The target is a GGDEF domain-containing protein from Methylomonas.

Target sequence: MDIDRFKRINDSYGHIIGDNVIKFVASLMCQFAFPHHHVARYGGEELAIIMPDTTLEEAREICENIRAAMEKSHLRRKANNEVIGIVTISIGIARLQCGENVENFIIRADKALYQAKENGRNRVVC

Starting nanobody, numbered sequentially along the chain: EVQLVESGGGLVQPGGSLRLSCAASGRISSVYRMGWYRQAPGKGRELVAGILWNKDITGYADSVKGRFTISRDNAKNTLYLQMNSLRPEDTAVYYCAFLASSDSGYFDLPKLYWGQGTLVTVSS

Structure prediction before any mutation:
């Protein structure tokens, strides 16, 4: 998953605020993750959740709940209570296929993420 | 303002059963996910079971899978944990947690609300 318009947040509010947004999103993912799920920071603003023993339908529901919770969140700067606004996320989901190598698996998830961004962001694509 | 009240802990022999309850009250605007955590002496707090609020989707730690069952009653904002076939290594303080929003400080920010904990001791 990827934070929508993250560069604008850094450009508008600086890297300290941008890092706090990433930390909040990561914390939210960890709070939604079940005990057999693994949350990782994959890149600068890219986050991943690995869901063993989870059906595609279950993964979609969990990811949709995360996206919806993020959409409902109104972020503020602590120092002056300044409204940063609503920060949304785009999510791509792939299910590991039998015999598929890790590289192809990640490519399919990235492709789904790209489609989420192309379709207007703030959505989950499988 | 969100308050979680846990009950059902106690002393039980190995192989026994306990049922934990957790009722939420206060100004709750949304509940997203609920879970049971435990903290054994000298250990960190770990999630043992979780359930989504709006779907019957659950997840368990490997150490409790097949023995523990999480459930909820949305009308009562209540979370349950049925613990069967208890083992001495299940001895811990058990905490319920609700991922929820309330009308406090930050508008509609989800955060994790914790109960005070209930002690479960499994001892022969």
């Amino acid at each position: 998953m990827d934070i929508d318009r993250f560069k604008r947040i850094n450009d508008s509010y600086g890297h300290i605020i941008g890092d706090n947004v990433i930390k909040f999103v990561a914390s939210l993912m960890c709070q939604f993750a079940f005990p057999h799920h693994h949350v990782a920071r994959y890149g600068g603003e890219e986050l991943a959740i690995i869901m063993p023993d989870t059906t595609l339908e279950e993964a979609r529901e969990i990811c949709e709940n995360i996206r919806a919770a993020m959409e409902k969140s109104h972020l503020r700067r602590k120092a002056n209570n300044e409204v940063i606004g609503i920060v949304t996320i785009s999510i791509g989901i792939a299910r590991l296929q039998c015999g598929e190598n890790v590289e192809n698996f990640i490519i399919r998830a990235d492709k789904a993420l790209y489609q989420a961004k192309e379709n207007g962001r703030n959505r989950v694509v499988c | 303002e969100v308050q979680l009240v846990e009950s059902g802990g106690g002393l039980v022999q190995p192989g026994g059963s306990l049922r934990l309850s957790c009722a939420a009250s206060g100004r709750i605007s949304s509940v997203y996910r609920m879970g049971w955590y435990r903290q054994a002496p000298g250990k960190g707090r770990e999630l043992v079971a979780g359930i989504l609020w709006n779907k019957d989707i659950t997840g368990y730690a490997d150490s409790v899978k097949g023995r523990f069952t999480i459930s909820r009653d949305n009308a009562k904002n209540t979370l349950y944990l049925q613990m069967n076939s208890l083992r001495p290594e299940d001895t811990a303080v058990y905490y319920c947690a609700f991922l929820a929003s309330s009308d406090s400080g930050y508008f509609d920010l989800p955060k994790l609300y914790w109960g005070q904990g209930t002690l479960v001791t499994v001892s022969s």

All structures and binding effects described here were predicted by computation, and none was measured in a laboratory.

The first step made two mutations in the binder's CDR3, L to H at position 99 and F to H at position 107. The predicted effect was negative. In the parent, the best design up to that point, L99 lay against target Q31 and F32, and F107 against target R76. The variant could not be placed reliably, so its contacts were unknown. A polar ring at 99 may have suited the target's phenylalanine poorly, but the two mutations could not be judged apart.

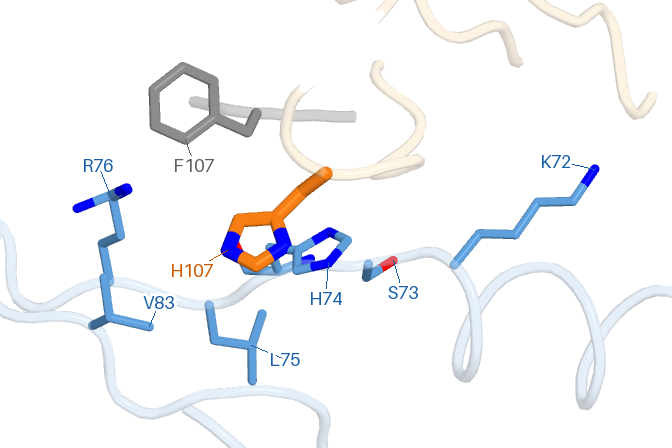
F to H at position 107, laid onto the parent's pose near target H74, L75 and R76, with the old side chain gray, the new one orange and target residues blue. In every panel, a dashed line is a polar contact in that particular model; a bond that most other predictions lack is treated as absent in the text.

Next came N to K at position 54 in CDR2 and L to Y at position 112 in CDR3, with a negative predicted effect. N54 had formed a hydrogen bond with target N65, while L112 only grazed target Q31. Both replacements were larger and may have been hard to accommodate, though no dependable model of the complex emerged to show this.

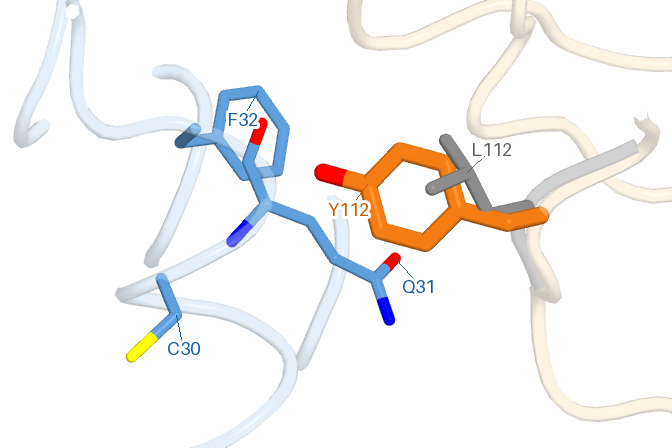
L to Y at position 112, laid onto the parent's pose beside target C30, Q31 and F32.

Changing R to K at position 33 in CDR1 and I to T at position 57 in CDR2 was predicted to be neutral. Like the arginine, K33 lay against target F32 and F34 and hydrogen-bonded to the backbone of Q31, and it added a bond to that of A33. T57 kept the contacts with target F34, E58 and I62 and formed a hydrogen bond with E61. The extra bonds brought no net gain, and the parent was retained.

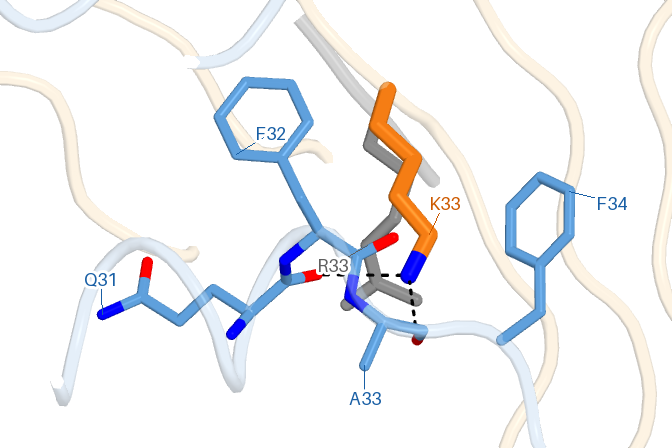
R to K at position 33, with target Q31, F32, A33 and F34.

The predicted effect of Y to W at position 106 with P to K at position 110, both in CDR3, was negative. Y106 had rested on target K78 and P110 on target L28, and the variant's placement was uncertain. Exchanging a rigid proline for a flexible, charged residue beside a leucine was a plausible cause, as was the bulk of the tryptophan.

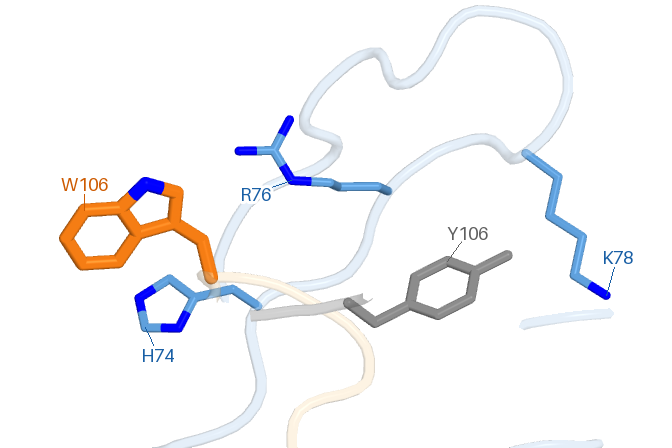
Y to W at position 106, laid onto the parent's pose near target H74, R76 and K78.

A single mutation in CDR2, G to P at position 59, had a negative predicted effect. The glycine had made only glancing contact with target F34, P35 and H36, yet proline left no convincing binding arrangement. Its ring may have crowded that loop or strained the binder's backbone.

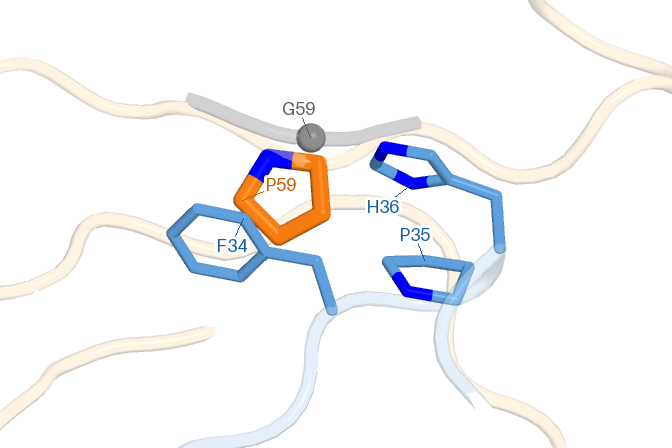
G to P at position 59, laid onto the parent's pose by target F34, P35 and H36.

For G to E at position 59, the predicted effect was also negative. Glutamate restricts the backbone far less than proline, but the complex was again poorly defined, suggesting a problem beyond rigidity.

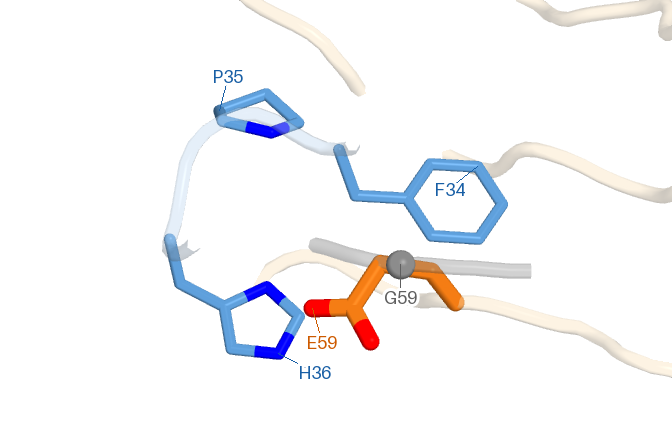
G to E at position 59, with target F34, P35 and H36.

G to V at position 59 likewise gave a negative prediction and no reliable placement. Cyclic, charged and hydrophobic replacements had now fared alike. The likeliest reading was that this site had little room for a side chain, or needed a backbone shape that glycine adopts most easily.

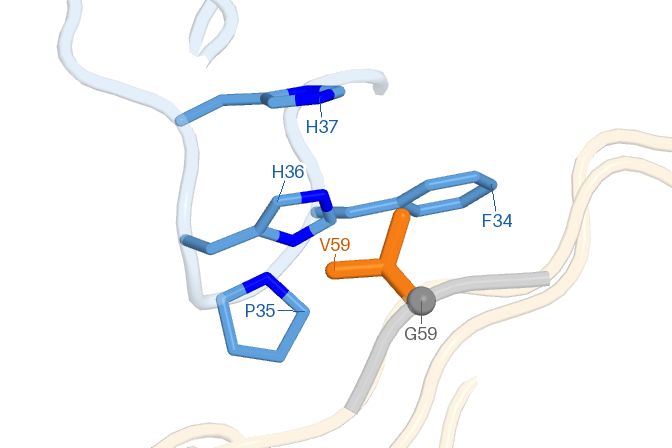
G to V at position 59, laid onto the parent's pose by target F34, P35, H36 and H37.

The following step combined I to R at position 51 in CDR2 with L to I at position 109 and L to T at position 112 in CDR3. Its predicted effect was neutral. Residue 51 remained at the fringe of target F34, residue 109 moved from target S73 to F24, and T112 formed a hydrogen bond with target Q31. Binder S30 gained a bond to target K72, while binder N54 lost its bond to N65. These exchanges apparently balanced, and none was carried forward.

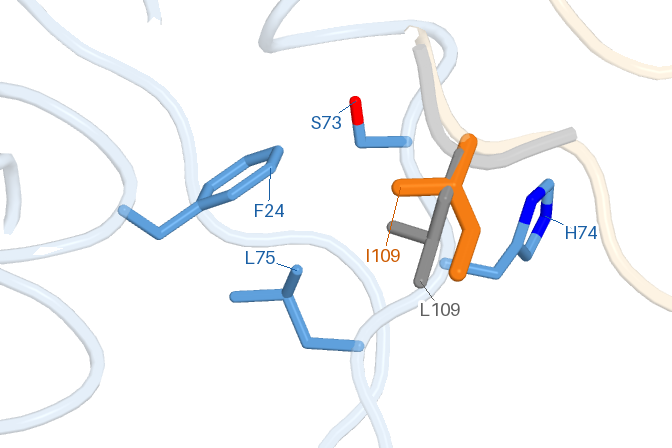
L to I at position 109, with target F24, S73, H74 and L75.

Together, L to G at position 52, Y to L at position 106 and L to I at position 109 had a negative predicted effect. In the parent, L52 of CDR2 nestled against target F32, F34 and I62, Y106 met K78, and L109 met S73. The variant had no trustworthy binding mode. Since I109 had just been tolerated, suspicion fell on the other two mutations, especially the glycine, which removed a side chain from a hydrophobic cluster.

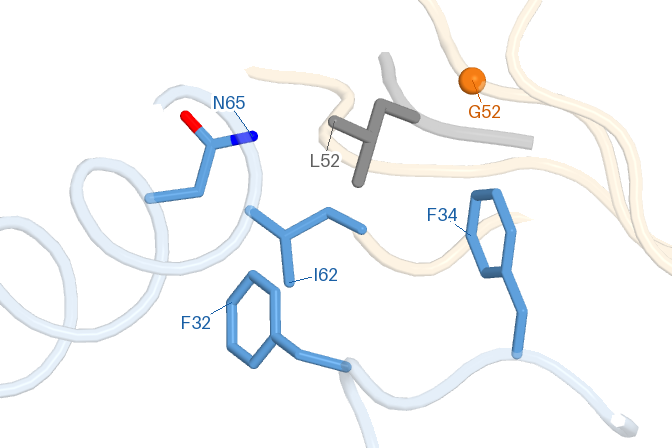
L to G at position 52, with target F32, F34, I62 and N65.

On its own, I to Q at position 57 was negative in the prediction. The isoleucine had fitted among target F34, E58, E61 and I62, whereas the glutamine variant could not be positioned with confidence. Threonine had been tolerated here, so length and shape probably mattered more than polarity alone: isoleucine and threonine both branch next to the backbone.

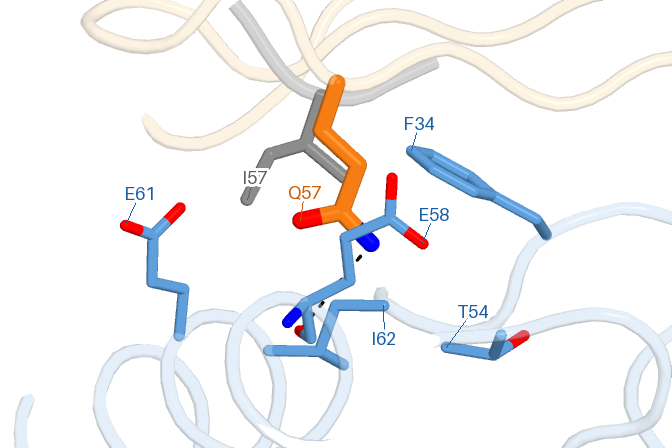
I to Q at position 57, with target F34, E58, E61 and I62.

In CDR1, Y to V at position 32 produced a negative predicted effect. The binder's tyrosine had lain against target F32 and A69. Valine was probably too short to cover that surface, although the model was too uncertain to confirm it.

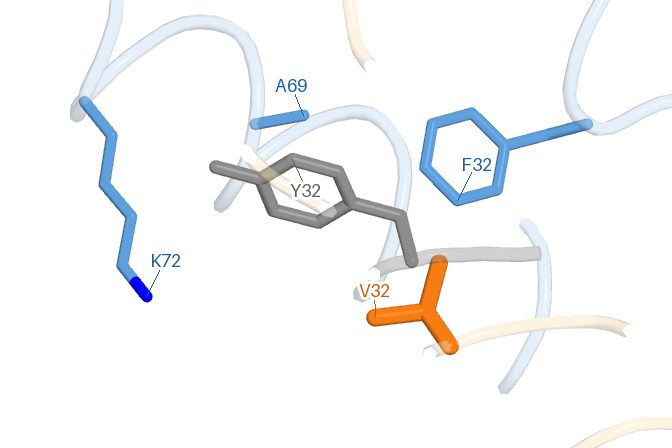
Y to V at position 32, with target F32, A69 and K72.

The predicted effect of L to N at position 112 was neutral. Both side chains merely brushed target Q31, consistent with a peripheral site that did not need a hydrophobic residue. The parent stayed in place.

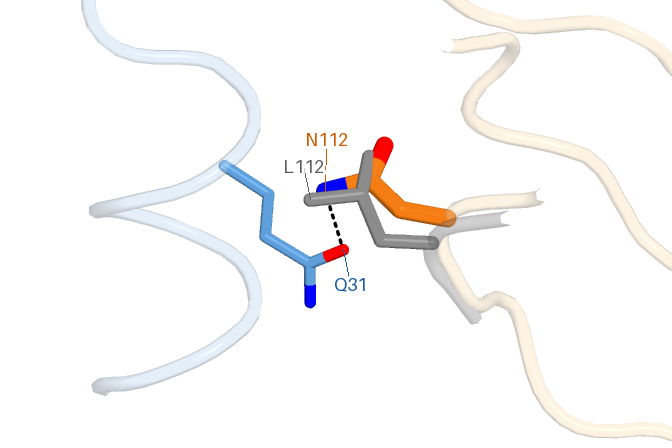
L to N at position 112, beside target Q31.

With Y to T at position 32, the predicted effect was negative, and the binder again lacked a clear placement. Threonine offered a hydroxyl group, as tyrosine did, but had the short reach of valine. The two results pointed to the large aromatic ring as what suited target F32 and A69.

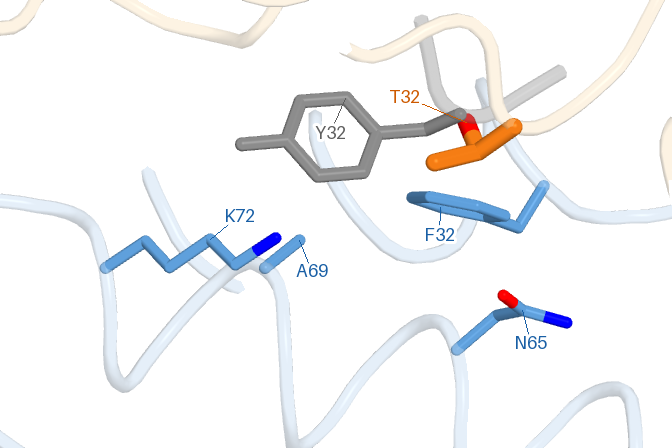
Y to T at position 32, with target F32, N65, A69 and K72.

F to N at position 107 had a positive predicted effect. The phenylalanine had leaned on target R76, which the asparagine scarcely reached, and the binder's neighboring Y106 now lay against that arginine instead. A smaller, polar residue may have let CDR3 settle more comfortably along the target. This variant became the parent.

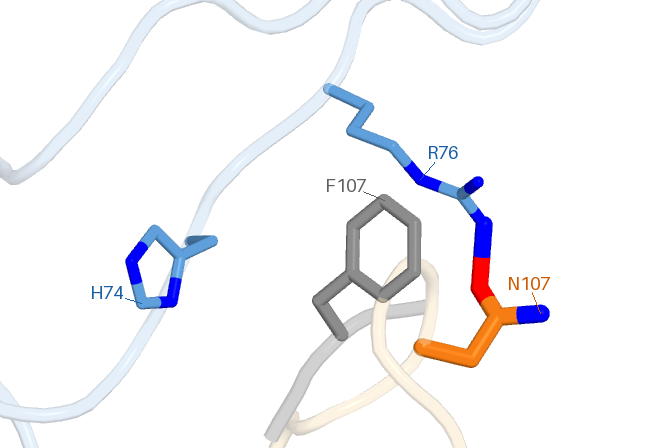
F to N at position 107, with target H74 and R76.

The next step introduced G to P at position 50 in CDR2, along with D to E at position 108 and L to Q at position 112 in CDR3. The predicted effect was positive, and all three were kept. Where glycine had hardly touched target F34, P50 lay against both F34 and P35, a natural fit for a nonpolar ring. Residue 108 exchanged a faint contact with target K72 for faint ones with F24 and S73, and Q112 had no lasting contact.

Elsewhere, binder Y32 reached target N65, Y106 reached H74, and R33 bonded to the backbone of F32. Binder L47 lost touch with target F34, I57 with I62, and N54 its bond to N65. The proline's packing offered the most direct explanation, but it was never tested alone.

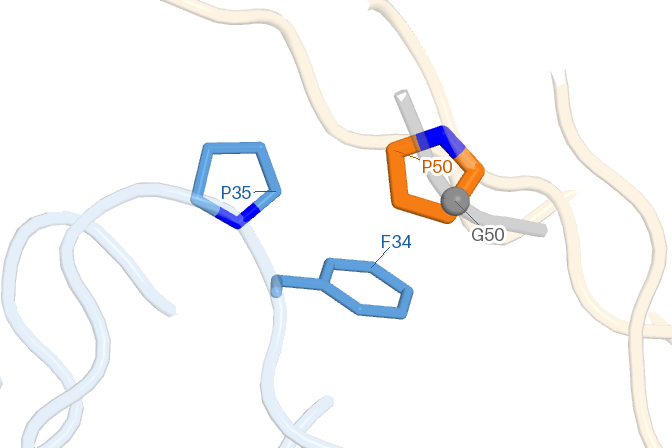
G to P at position 50, with target F34 and P35.

R to Q at position 33, paired with N to S at position 54, was also positive in its predicted effect. Q33 stayed against target F32 but gave up the arginine's hydrogen bonds to the backbone of Q31, F32 and A33. Position 54 had no persistent contact before or after. The local contacts thus did not explain the gain, which may have come from a new salt bridge between binder K55 and target E61 and a backbone hydrogen bond between binder E108 and target S73. Both mutations passed into the parent.

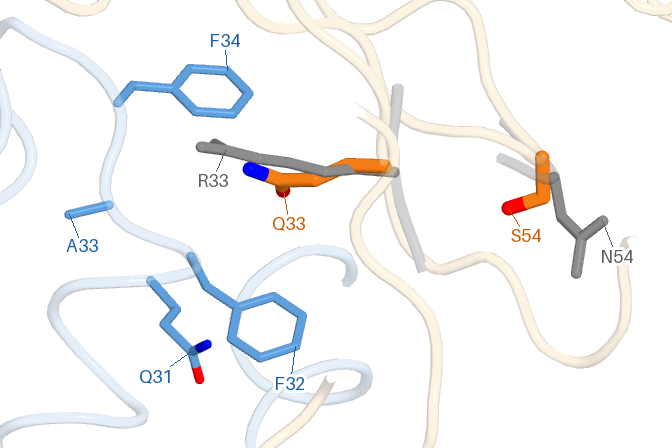
R to Q at position 33 and N to S at position 54, with target Q31, F32, A33 and F34.

A positive predicted effect followed from W to R at position 53 and I to V at position 57, both in CDR2. Neither residue at 53 held a contact with the target. V57 kept target F34, E58 and E61 and regained I62, in keeping with a preference for compact, branched side chains. Binder D62 gained packing and a hydrogen bond with target H36, while the K55 salt bridge and a bond from binder S30 to target K72 disappeared. The pair was carried forward, its separate contributions unresolved.

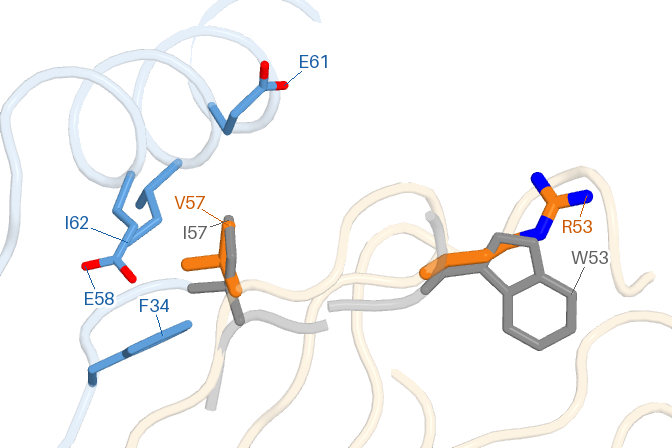
I to V at position 57 and W to R at position 53, with target F34, E58, E61 and I62.

For Q to W at position 33 with Y to T at position 106, the predicted effect was strongly negative. The binder shifted on the target. W33 bonded to the backbone of target F32 and spread over A33, F34 and P35, while T106 lost the tyrosine's hold on H74 and R76. Binder Y37 picked up target P35 and H36, and L47 moved to H36, but Y32 left A69 and both L47 and P50 left P35. The larger ring may have displaced the binder just as the shorter threonine weakened its CDR3 anchor.

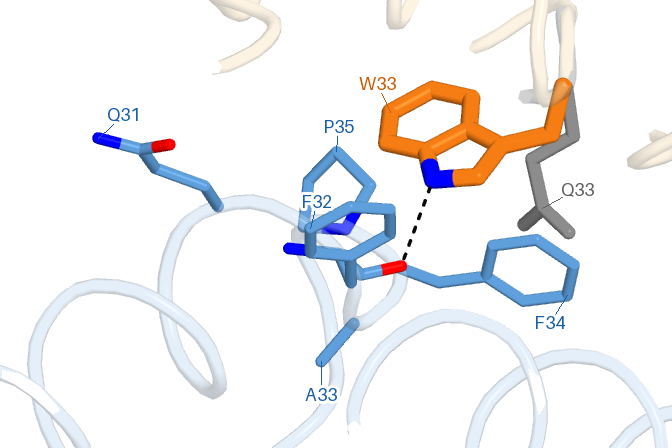
Q to W at position 33, with the old binder laid onto the new pose near target Q31, F32, A33, F34 and P35.

The best design overall was therefore the parent of that step, carrying Q33, P50, R53, S54, V57, N107, E108 and Q112. It was predicted to be far better than the starting nanobody, and its interface was modelled with confidence.

Final sequence: EVQLVESGGGLVQPGGSLRLSCAASGRISSVYQMGWYRQAPGKGRELVAPILRSKDVTGYADSVKGRFTISRDNAKNTLYLQMNSLRPEDTAVYYCAFLASSDSGYNELPKQYWGQGTLVTVSS

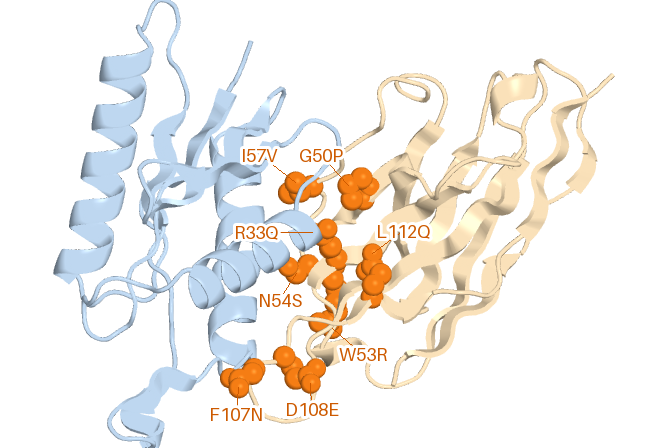
The whole final complex, with the target pale blue, the binder pale orange and side chains that differ from the start as orange spheres.

On this target, the predictions favored close coverage of the hydrophobic surface formed by F32, F34, P35 and I62. The binder supplied it with an aromatic ring at 32, nonpolar residues at 47, 50, 52 and 99, and a compact, branched side chain at 57. L109 and P110 extended the coverage to target F24 and L28. Along target S73 to R76, the preferred arrangement was tyrosine at 106 and a small polar residue at 107, with backbone hydrogen bonds from the surrounding CDR3 loop. At the rim, binder D62 paired with target H36 and binder K65 with target D53.

The predictions argued against replacing glycine at 59, shortening the tyrosine at 32 and placing glutamine at 57. Less directly, since these came only in combinations, they discouraged glycine at 52, lysine at 110, tryptophan at 33 and replacement of Y106. Throughout, a good fit appeared to matter more than added bulk or extra hydrogen bonds.